# Tuning a nanobody against a radical SAM protein

Our target was a radical SAM protein from Planctomycetota, possibly a single domain of it: MADISLKSGGCIKFDLKAYDEGLNRALCGVTNKRTLENFERLSFYIKKRPVPPFLVASTLLVPGYVDEQEVEYLAKFIASLDRNIPYSLLAFYPHFYMDDLPTTSRMHALRCQDIARGAGLKHVRIGNVHLLGDAY

Our starting nanobody, numbered sequentially rather than by an antibody scheme: QVQLQESGGGLVQAGGSLRLSCAASGTISSMLQTGWYRQAPGKERELVAGIYRFGSTKYADSVKSRFTISRDNAKNTVYLQMNSLKPEDTAVYYCAALTFRDTDETYWGQGTQVTVSS

Modelled complex:
């Protein structure tokens, strides 16, 4: 059974925090192997169904951690499965966790969007645009 | 930078079996896709079978259930087990890999001939 919190109108959303396992552990304390594996498996499963759920991915652009190279790796991974999977790049807002970091810069988000499109993804958007800053 | 070397091709009678091997110089388990393509004379190169980053597989309809792709990460090798071969499977078979480097570049082996006699 798919995660009910990720299903909305036939939409299954994956939060892909990082491609690099070490970075994923640094960001959230766990490995990303199962998450990436399940994303791959689900992309094949939904192609088999006559009315499949809609698969989408998102990545939080944590300044200094999720850089352009990480977005490139994630975008190439997603595109290798299906170029039509929507990919959202989310602006980071510092909270009590990592509160010494700036918000995601506008230029960094735009560069990451260009990189993800260059990797072959057809639907790349920037989310939480109201949080974008200019600190870097 | 990634070098791919195919082996295991040859002449076989219809109904027979062959196993192709593709040895890679790069770490095969970290590649986005590895797989096999084939090209018959006068035809375009077509996908035969692919294996993805975490082991999902894809097959051309014409070879489904007869061919099996697998990989051995310790030997850094991808295999194509071809059973119930037909004359229409005659082609040059190429190993291919898609990696993160050099933006969209697919690496190709030199190819191995498979000939299925009737």
């Amino acid at each position: 059974m798919a995660d009910i919190s990720l299903k909305s109108g036939g939409c299954i959303k994956f939060d892909l925090k990082a491609y690099d396992e070490g970075l994923n552990r640094a960001l959230c304390g766990v490995t990303n192997k199962r998450t990436l594996e399940n994303f791959e498996r689900l992309s094949f499963y939904i192609k088999k169904r006559p009315v499949p759920p809609f698969l989408v991915a998102s990545t939080l652009l944590v300044p200094g951690y999720v850089d352009e190279q990480e977005v490139e790796y994630l975008a190439k991974f997603i595109a290798s499965l299906d170029r039509n999977i929507p990919y959202s790049l989310l602006a980071f807002y510092p909270h009590f966790y990592m509160d010494d970091l700036p918000t995601t810069s506008r230029m960094h988000a735009l560069r990451c969007q260009d990189i993800a499109r260059g990797a072959g993804l057809k639907h790349v958007r920037i989310g939480n645009v109201h949080l974008l800053g200019d600190a870097y | 930078q990634v070098q791919l070397q195919e082996s295991g091709g040859g002449l076989v009678q219809a109904g027979g079996s062959l196993r192709l091997s593709c040895a890679a110089s790069g770490t095969i388990s970290s590649m986005l896709q590895t797989g096999w393509y084939r090209q018959a004379p006068g035809k375009e190169r077509e996908l035969v079978a692919g294996i993805y980053r975490f082991g999902s597989t894809k097959y051309a309809d014409s070879v489904k259930s007869r061919f099996t792709i697998s990989r051995d990460n310790a030997k850094n090798t991808v295999y194509l087990q071809m059973n119930s071969l037909k004359p229409e499977d005659t082609a040059v078979y190429y190993c291919a890999a898609l990696t993160f480097r050099d933006t969209d570049e697919t690496y190709w082996g030199q190819g191995t001939q498979v000939t299925v006699s009737s």

The site was a largely helical patch, where the target's aromatic Y19, F44 and F77 lay among charged residues such as E40 and K76. The nanobody's CDR2 gathered around target E40, while CDR1 and CDR3 approached target K76 and S80. Every structure, and every verdict on whether binding rose, fell or held, came from computation rather than measurement.

## 1. L98→K

In this binder, L98→K was predicted to boost binding, giving a new best design so far. The CDR3 leucine had only grazed target S80, and the lysine found no steady partner, although binder T103 gained contact with target A119. The contacts left the gain largely unexplained.

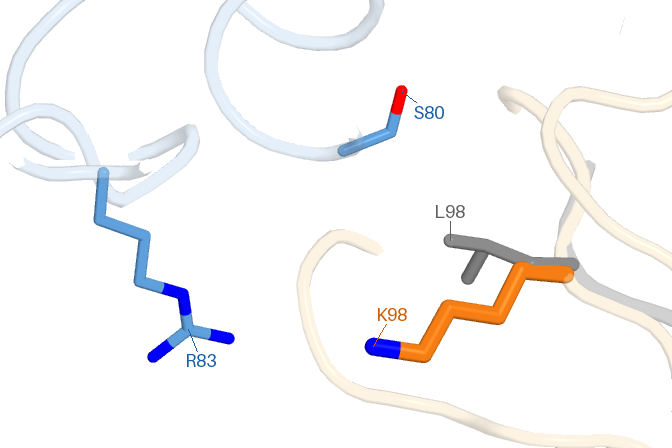
L98→K near target S80 and R83, with the old side chain gray, the new one orange and target residues blue. Here and below, any dashes link polar atoms that lie close in one sampled model; a bond that most other predictions lack is treated as absent in the text.

## 2. K58→E

Variant K58→E was classed as affinity-preserving in the prediction, and we kept the lysine. Either residue at this CDR2 position merely brushed target F44, so reversing the charge apparently mattered little here. Binder T103 lost touch with target A119.

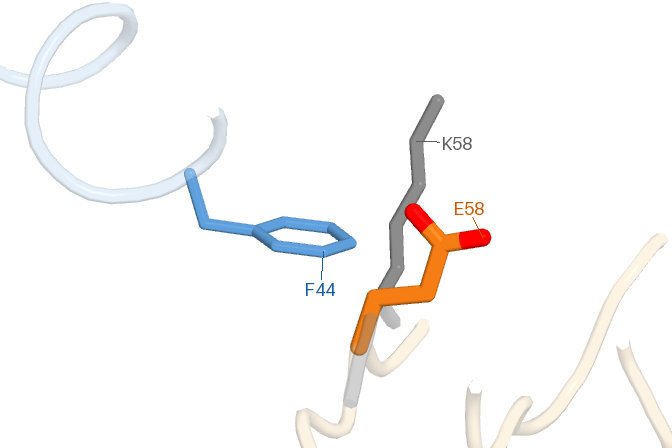
K58→E beside target F44.

## 3. F54→W

With F54→W, the binder was predicted to be far looser than the best design so far. This CDR2 phenylalanine had nestled among target L36, E37, E40 and F77. The variant could not be placed reliably, perhaps because tryptophan's double ring did not fit there.

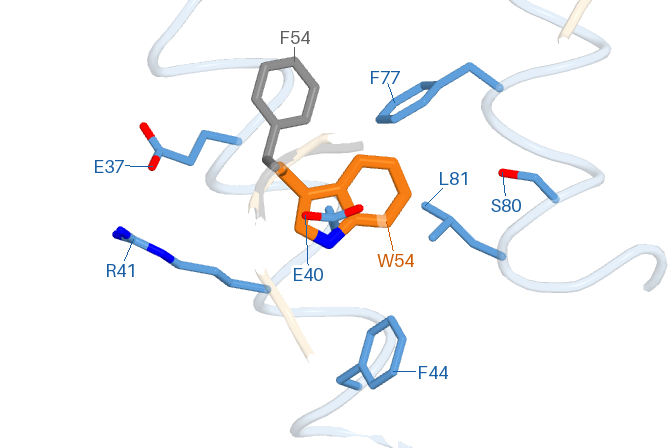
F54→W laid onto the earlier pose, near target E37, E40 and F77.

## 4. Y52→M, F54→V and T103→P

This variant's affinity was estimated to be far lower than that of the best design so far, and its placement was uncertain. CDR2 gave up the rings that had met target F44 and L81 (Y52) and filled the space by target F77 (F54). With CDR3 also changed, no single mutation could be blamed.

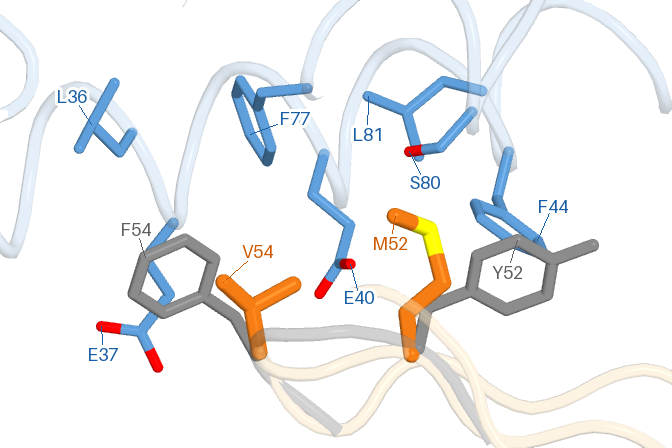
F54→V and Y52→M laid onto the earlier pose, near target L36, F44 and F77.

## 5. Y52→R, R53→L and T103→V

Predicted affinity decreased sharply, with no dependable model of the complex. Binder R53 had hydrogen-bonded to target Y19, which leucine's side chain cannot do, and arginine at 52 brought charge toward the target's nonpolar F44 and L81. Either could have hurt, as could changing T103 beside target A119.

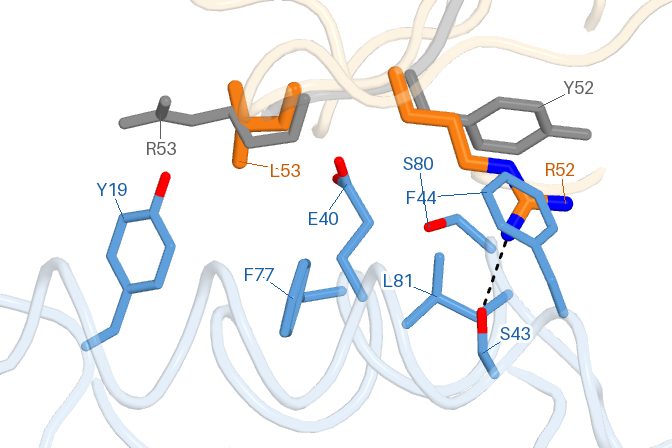
Y52→R and R53→L near target Y19, F44 and L81.

## 6. R53→G, G55→D and S56→N

In this binder, these mutations were predicted to reduce binding greatly, and the binding mode was unresolved. All three CDR2 residues had donated hydrogen bonds to target E40. Aspartate beside that glutamate plausibly caused repulsion, while glycine at 53 removed the side chain that reached target Y19.

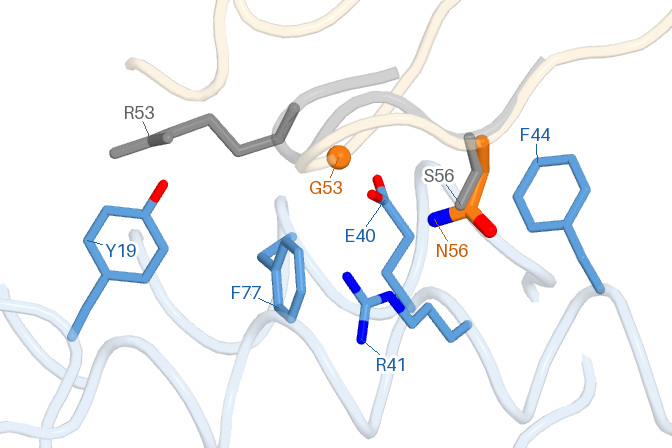
S56→N and R53→G laid onto the earlier pose, near target Y19, E40 and R41.

## 7. S56→A, T103→P and D104→T

The prediction marked this variant as strongly affinity-enhancing, and it became the best design so far. Binder A56 gave up serine's side-chain hydrogen bond to target E40, but bonded through its backbone and also touched target R41. In CDR3, P103 lay against target K76 and S80 instead of A119, and proline may have stiffened the loop. T104 traded a salt bridge with target R83 for simple contact.

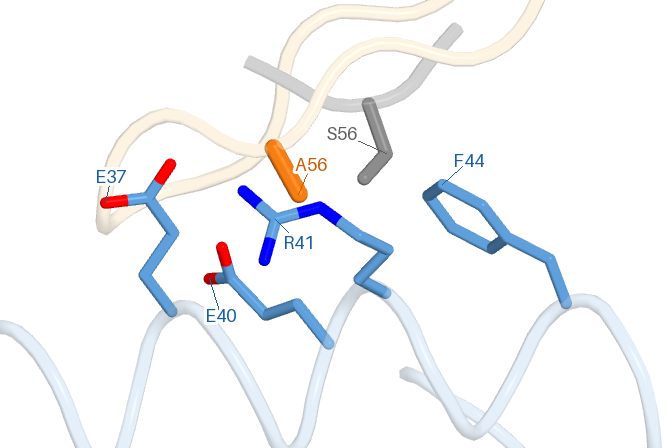
S56→A near target E40, R41 and F44.

## 8. Q33→W, T34→I and K58→E

The modelled binder came out far looser than the best design so far. In CDR1, Q33's hydrogen bond to the backbone of target S80 vanished, and neither W33 nor I34 found a steady partner. Position 58 left target F44, and binder K98 lost a hydrogen bond it had by then formed to the same S80 backbone.

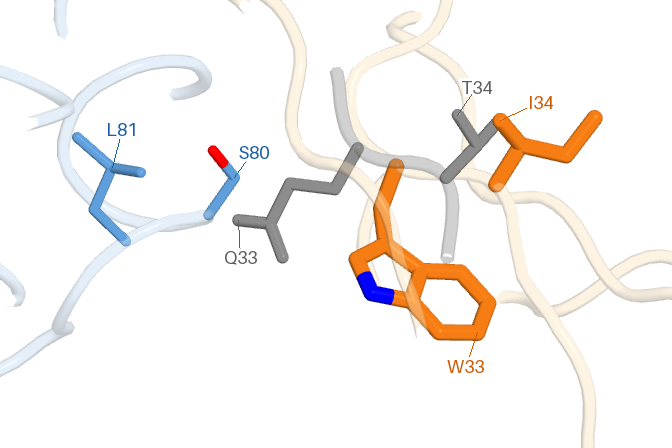
Q33→W and T34→I near target S80 and L81.

## 9. K98→L, P103→T and T104→D

Affinity was estimated to be far lower than that of the best design so far. Restoring the original CDR3 recovered the salt bridge to target R83, but positions 98 and 103 both let go of target S80. Only A56 now differed from the start, suggesting that it could not sustain the earlier gains alone.

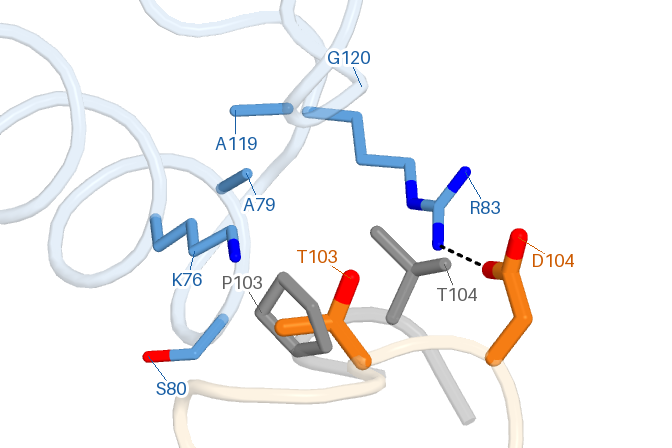
P103→T and T104→D near target K76, S80 and R83.

## 10. L32→N, F54→L and K58→S

Computed affinity fell steeply, and no trustworthy complex emerged. Binder L32 and F54 had both covered target F77, and K58 had rested on target F44. Smaller or more polar replacements probably left this aromatic surface poorly covered.

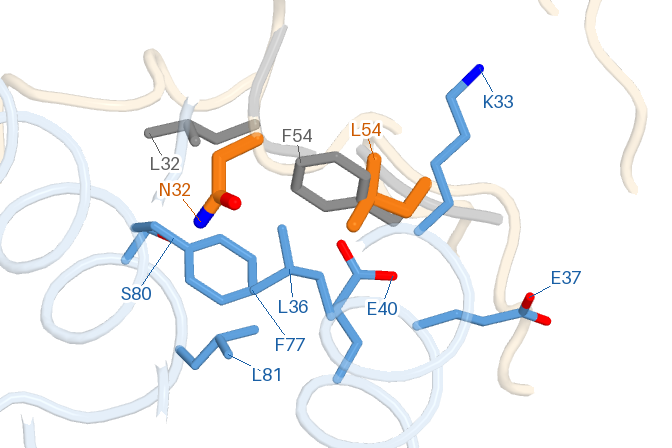
F54→L and L32→N laid onto the earlier pose, near target L36, F77 and S80.

## 11. Y52→G

In this binder, Y52→G was predicted to leave binding about the same, and was not adopted. Tyrosine had leaned on target E40, F44 and L81, whereas glycine hardly reached the surface. Binder Q33 gained contact with target L81, and K98 with target S80, perhaps compensating.

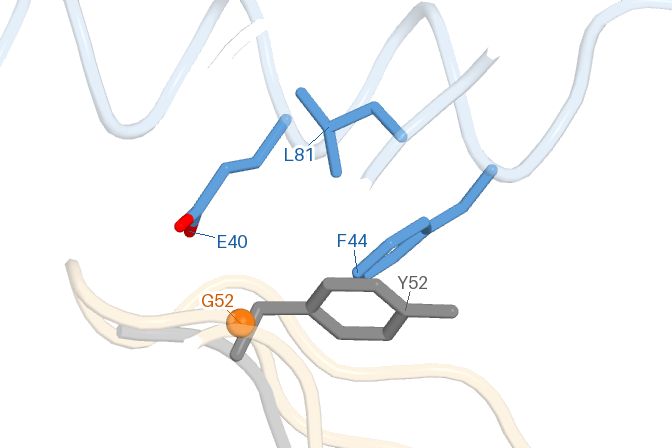
Y52→G near target E40, F44 and L81.

## 12. Q33→W, Y52→G and K58→E

This variant was rated affinity-enhancing in the prediction and became the best design so far. Binder W33 gave up glutamine's hydrogen bond but settled against target F44, and E58 formed a salt bridge with target K47. Target K48 gained a hydrogen bond to binder Y59's backbone and a salt bridge with framework D61, though binder K64 brought a like charge close.

Step 8 had also included W33 and E58, but with Y52 in place. Removing that tyrosine plausibly made room for tryptophan, although the absence of T34→I could also have mattered.

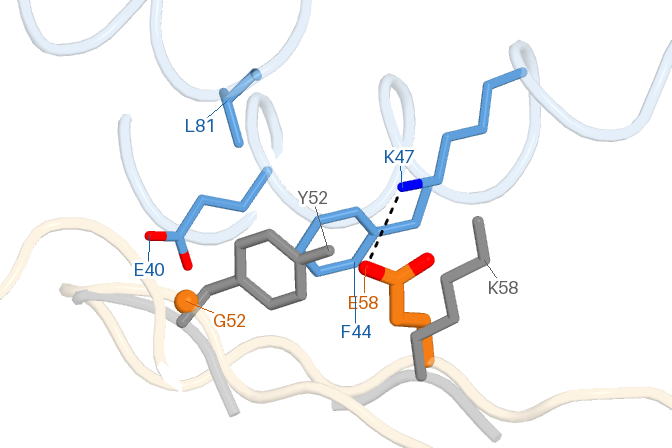
Y52→G and K58→E near target F44, K47 and L81.

## 13. P103→T

With P103→T, the binder was predicted to be looser than the best design so far. Threonine hydrogen-bonded to the backbone of target A119 but lost target S80, and binder T104 slipped away from target A79 and R83. This lone mutation showed that proline mattered, probably by shaping the loop.

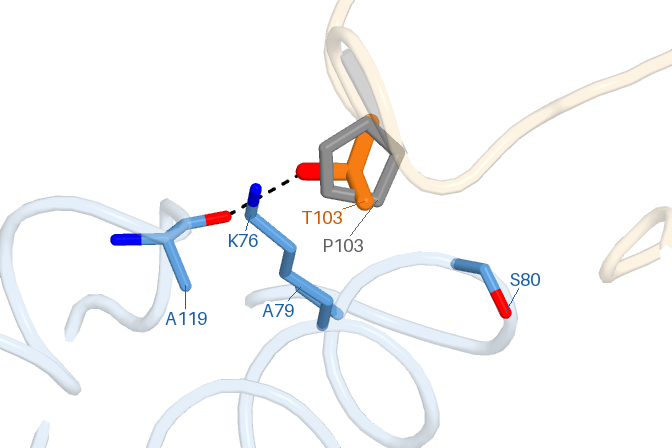
P103→T near target K76, S80 and A119.

## 14. W33→Q, F54→Y and G55→I

Estimated affinity was far below that of the best design so far. Yet binder Q33 touched target F44, S80 and L81, Y54 added a hydrogen bond to target Y19, and I55 kept its backbone bond to target E40. Binder D61's salt bridge was lost, but the contacts hardly explained so large a drop. Isoleucine may have strained a turn suited to glycine.

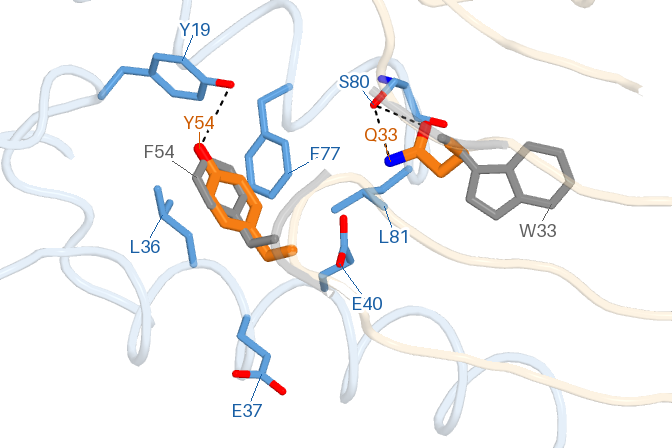
F54→Y and W33→Q near target Y19, F77 and S80.

## 15. G52→R, R53→Y and A56→N

Predicted affinity dropped heavily, and the variant had no convincing placement. Binder R53 and A56 had held target E40 through their backbones. Larger side chains at 52 and 56 may have crowded this close approach, though their effects could not be separated from that of Y53.

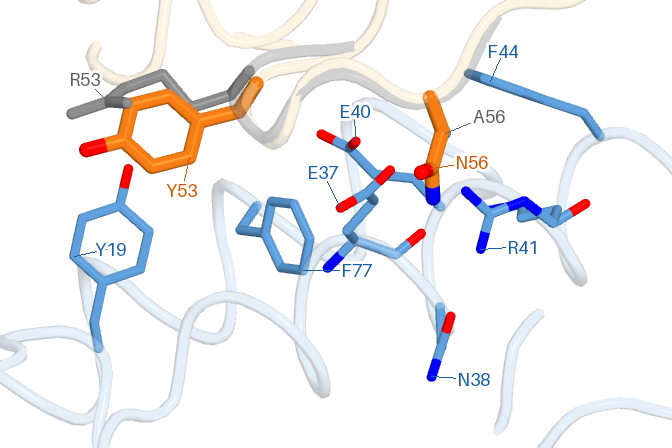
A56→N and R53→Y laid onto the earlier pose, near target E40, R41 and F44.

## 16. W33→Q, P103→V and T106→D

In this binder, these mutations were expected to reduce binding. Position 33 left target F44 and bonded to the backbone of target S80, while binder K98 lost its bond there. V103 kept proline's partners, and position 106 stayed clear of the target. Losing tryptophan's broad face or proline's rigidity could explain the decline.

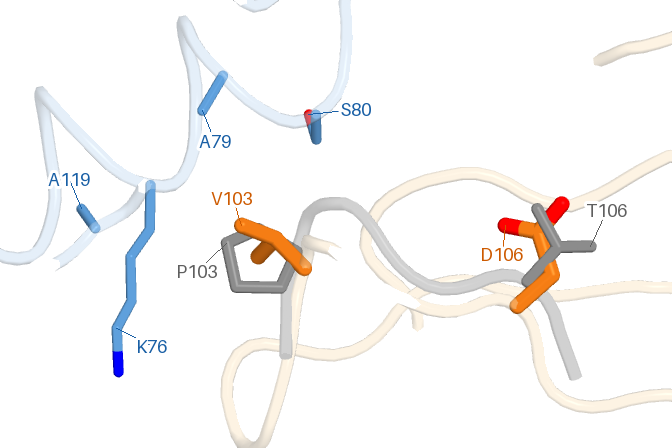
P103→V and T106→D near target K76, A79 and S80.

## 17. T57→V, Y59→W and K98→G

The prediction classed this variant as strongly affinity-lowering. Position 57 still only skimmed target F44, but W59 lost the backbone bond to target K48, and G98 lost target S80 altogether. Binder E58's salt bridge also broke. New contacts from binder R53 and F100 apparently did not compensate.

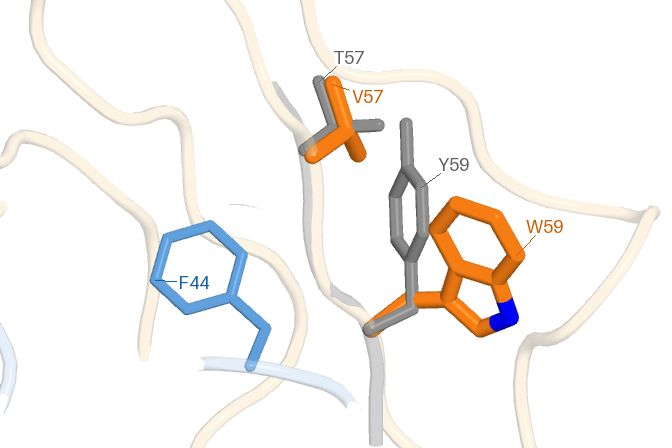
Y59→W and T57→V near target F44.

## 18. L32→Q, F54→L and Y59→V

The binder was modelled as far looser than the best design so far. V59 kept its backbone bond to target K48, but Q32 lost target F77, L54 lost target Y19, and binder K98 released target S80. As in step 10, thinner nonpolar cover over the target's rings was a plausible cause.

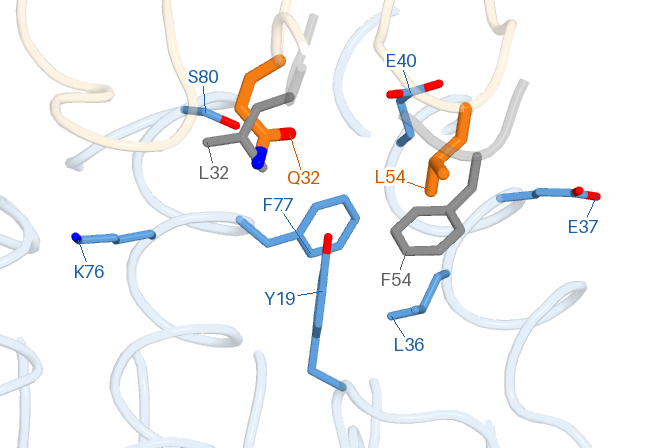
F54→L and L32→Q near target Y19, F77 and S80.

## What this target wanted

The overall best came from step 12 and carried Q33→W, Y52→G, S56→A, K58→E, L98→K, T103→P and D104→T. Its interface was modelled confidently, and its predicted binding was far better than the start's.

Its sequence: QVQLQESGGGLVQAGGSLRLSCAASGTISSMLWTGWYRQAPGKERELVAGIGRFGATEYADSVKSRFTISRDNAKNTVYLQMNSLKPEDTAVYYCAAKTFRDPTETYWGQGTQVTVSS

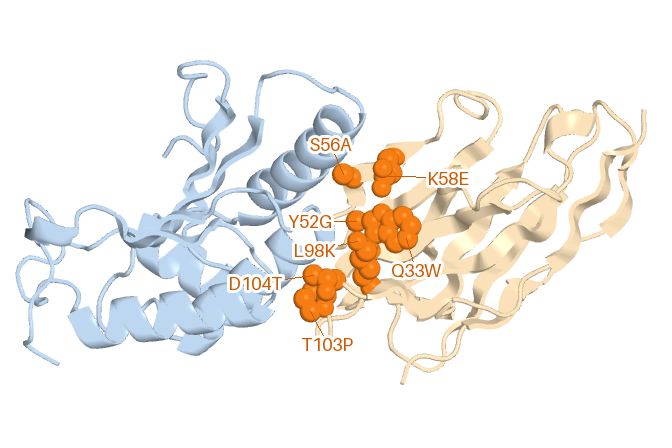
The final complex, with the target pale blue, the binder pale orange and the changed side chains as orange spheres.

The predictions favored a CDR2 whose backbone held target E40, with R53, G55 and a small alanine at 56. They favored nonpolar cover for the target's rings: binder F54 by Y19 and F77, L32 on F77, F100 by Y19 and Y73, and W33 on F44. That tryptophan succeeded in combination with glycine at 52 and glutamate at 58, which paired with target K47 while binder D61 met target K48. In CDR3, they favored lysine at 98 reaching target S80 and proline at 103, accompanied by threonine at 104.

They argued against replacing F54, since every variant that did so fared far worse, though only tryptophan was tried alone. Combinations that made L32 polar, enlarged G55 or removed K98 also fared badly. An added hydrogen bond or salt bridge was no guarantee of tighter predicted binding, and the fit of neighboring side chains seemed to count for more.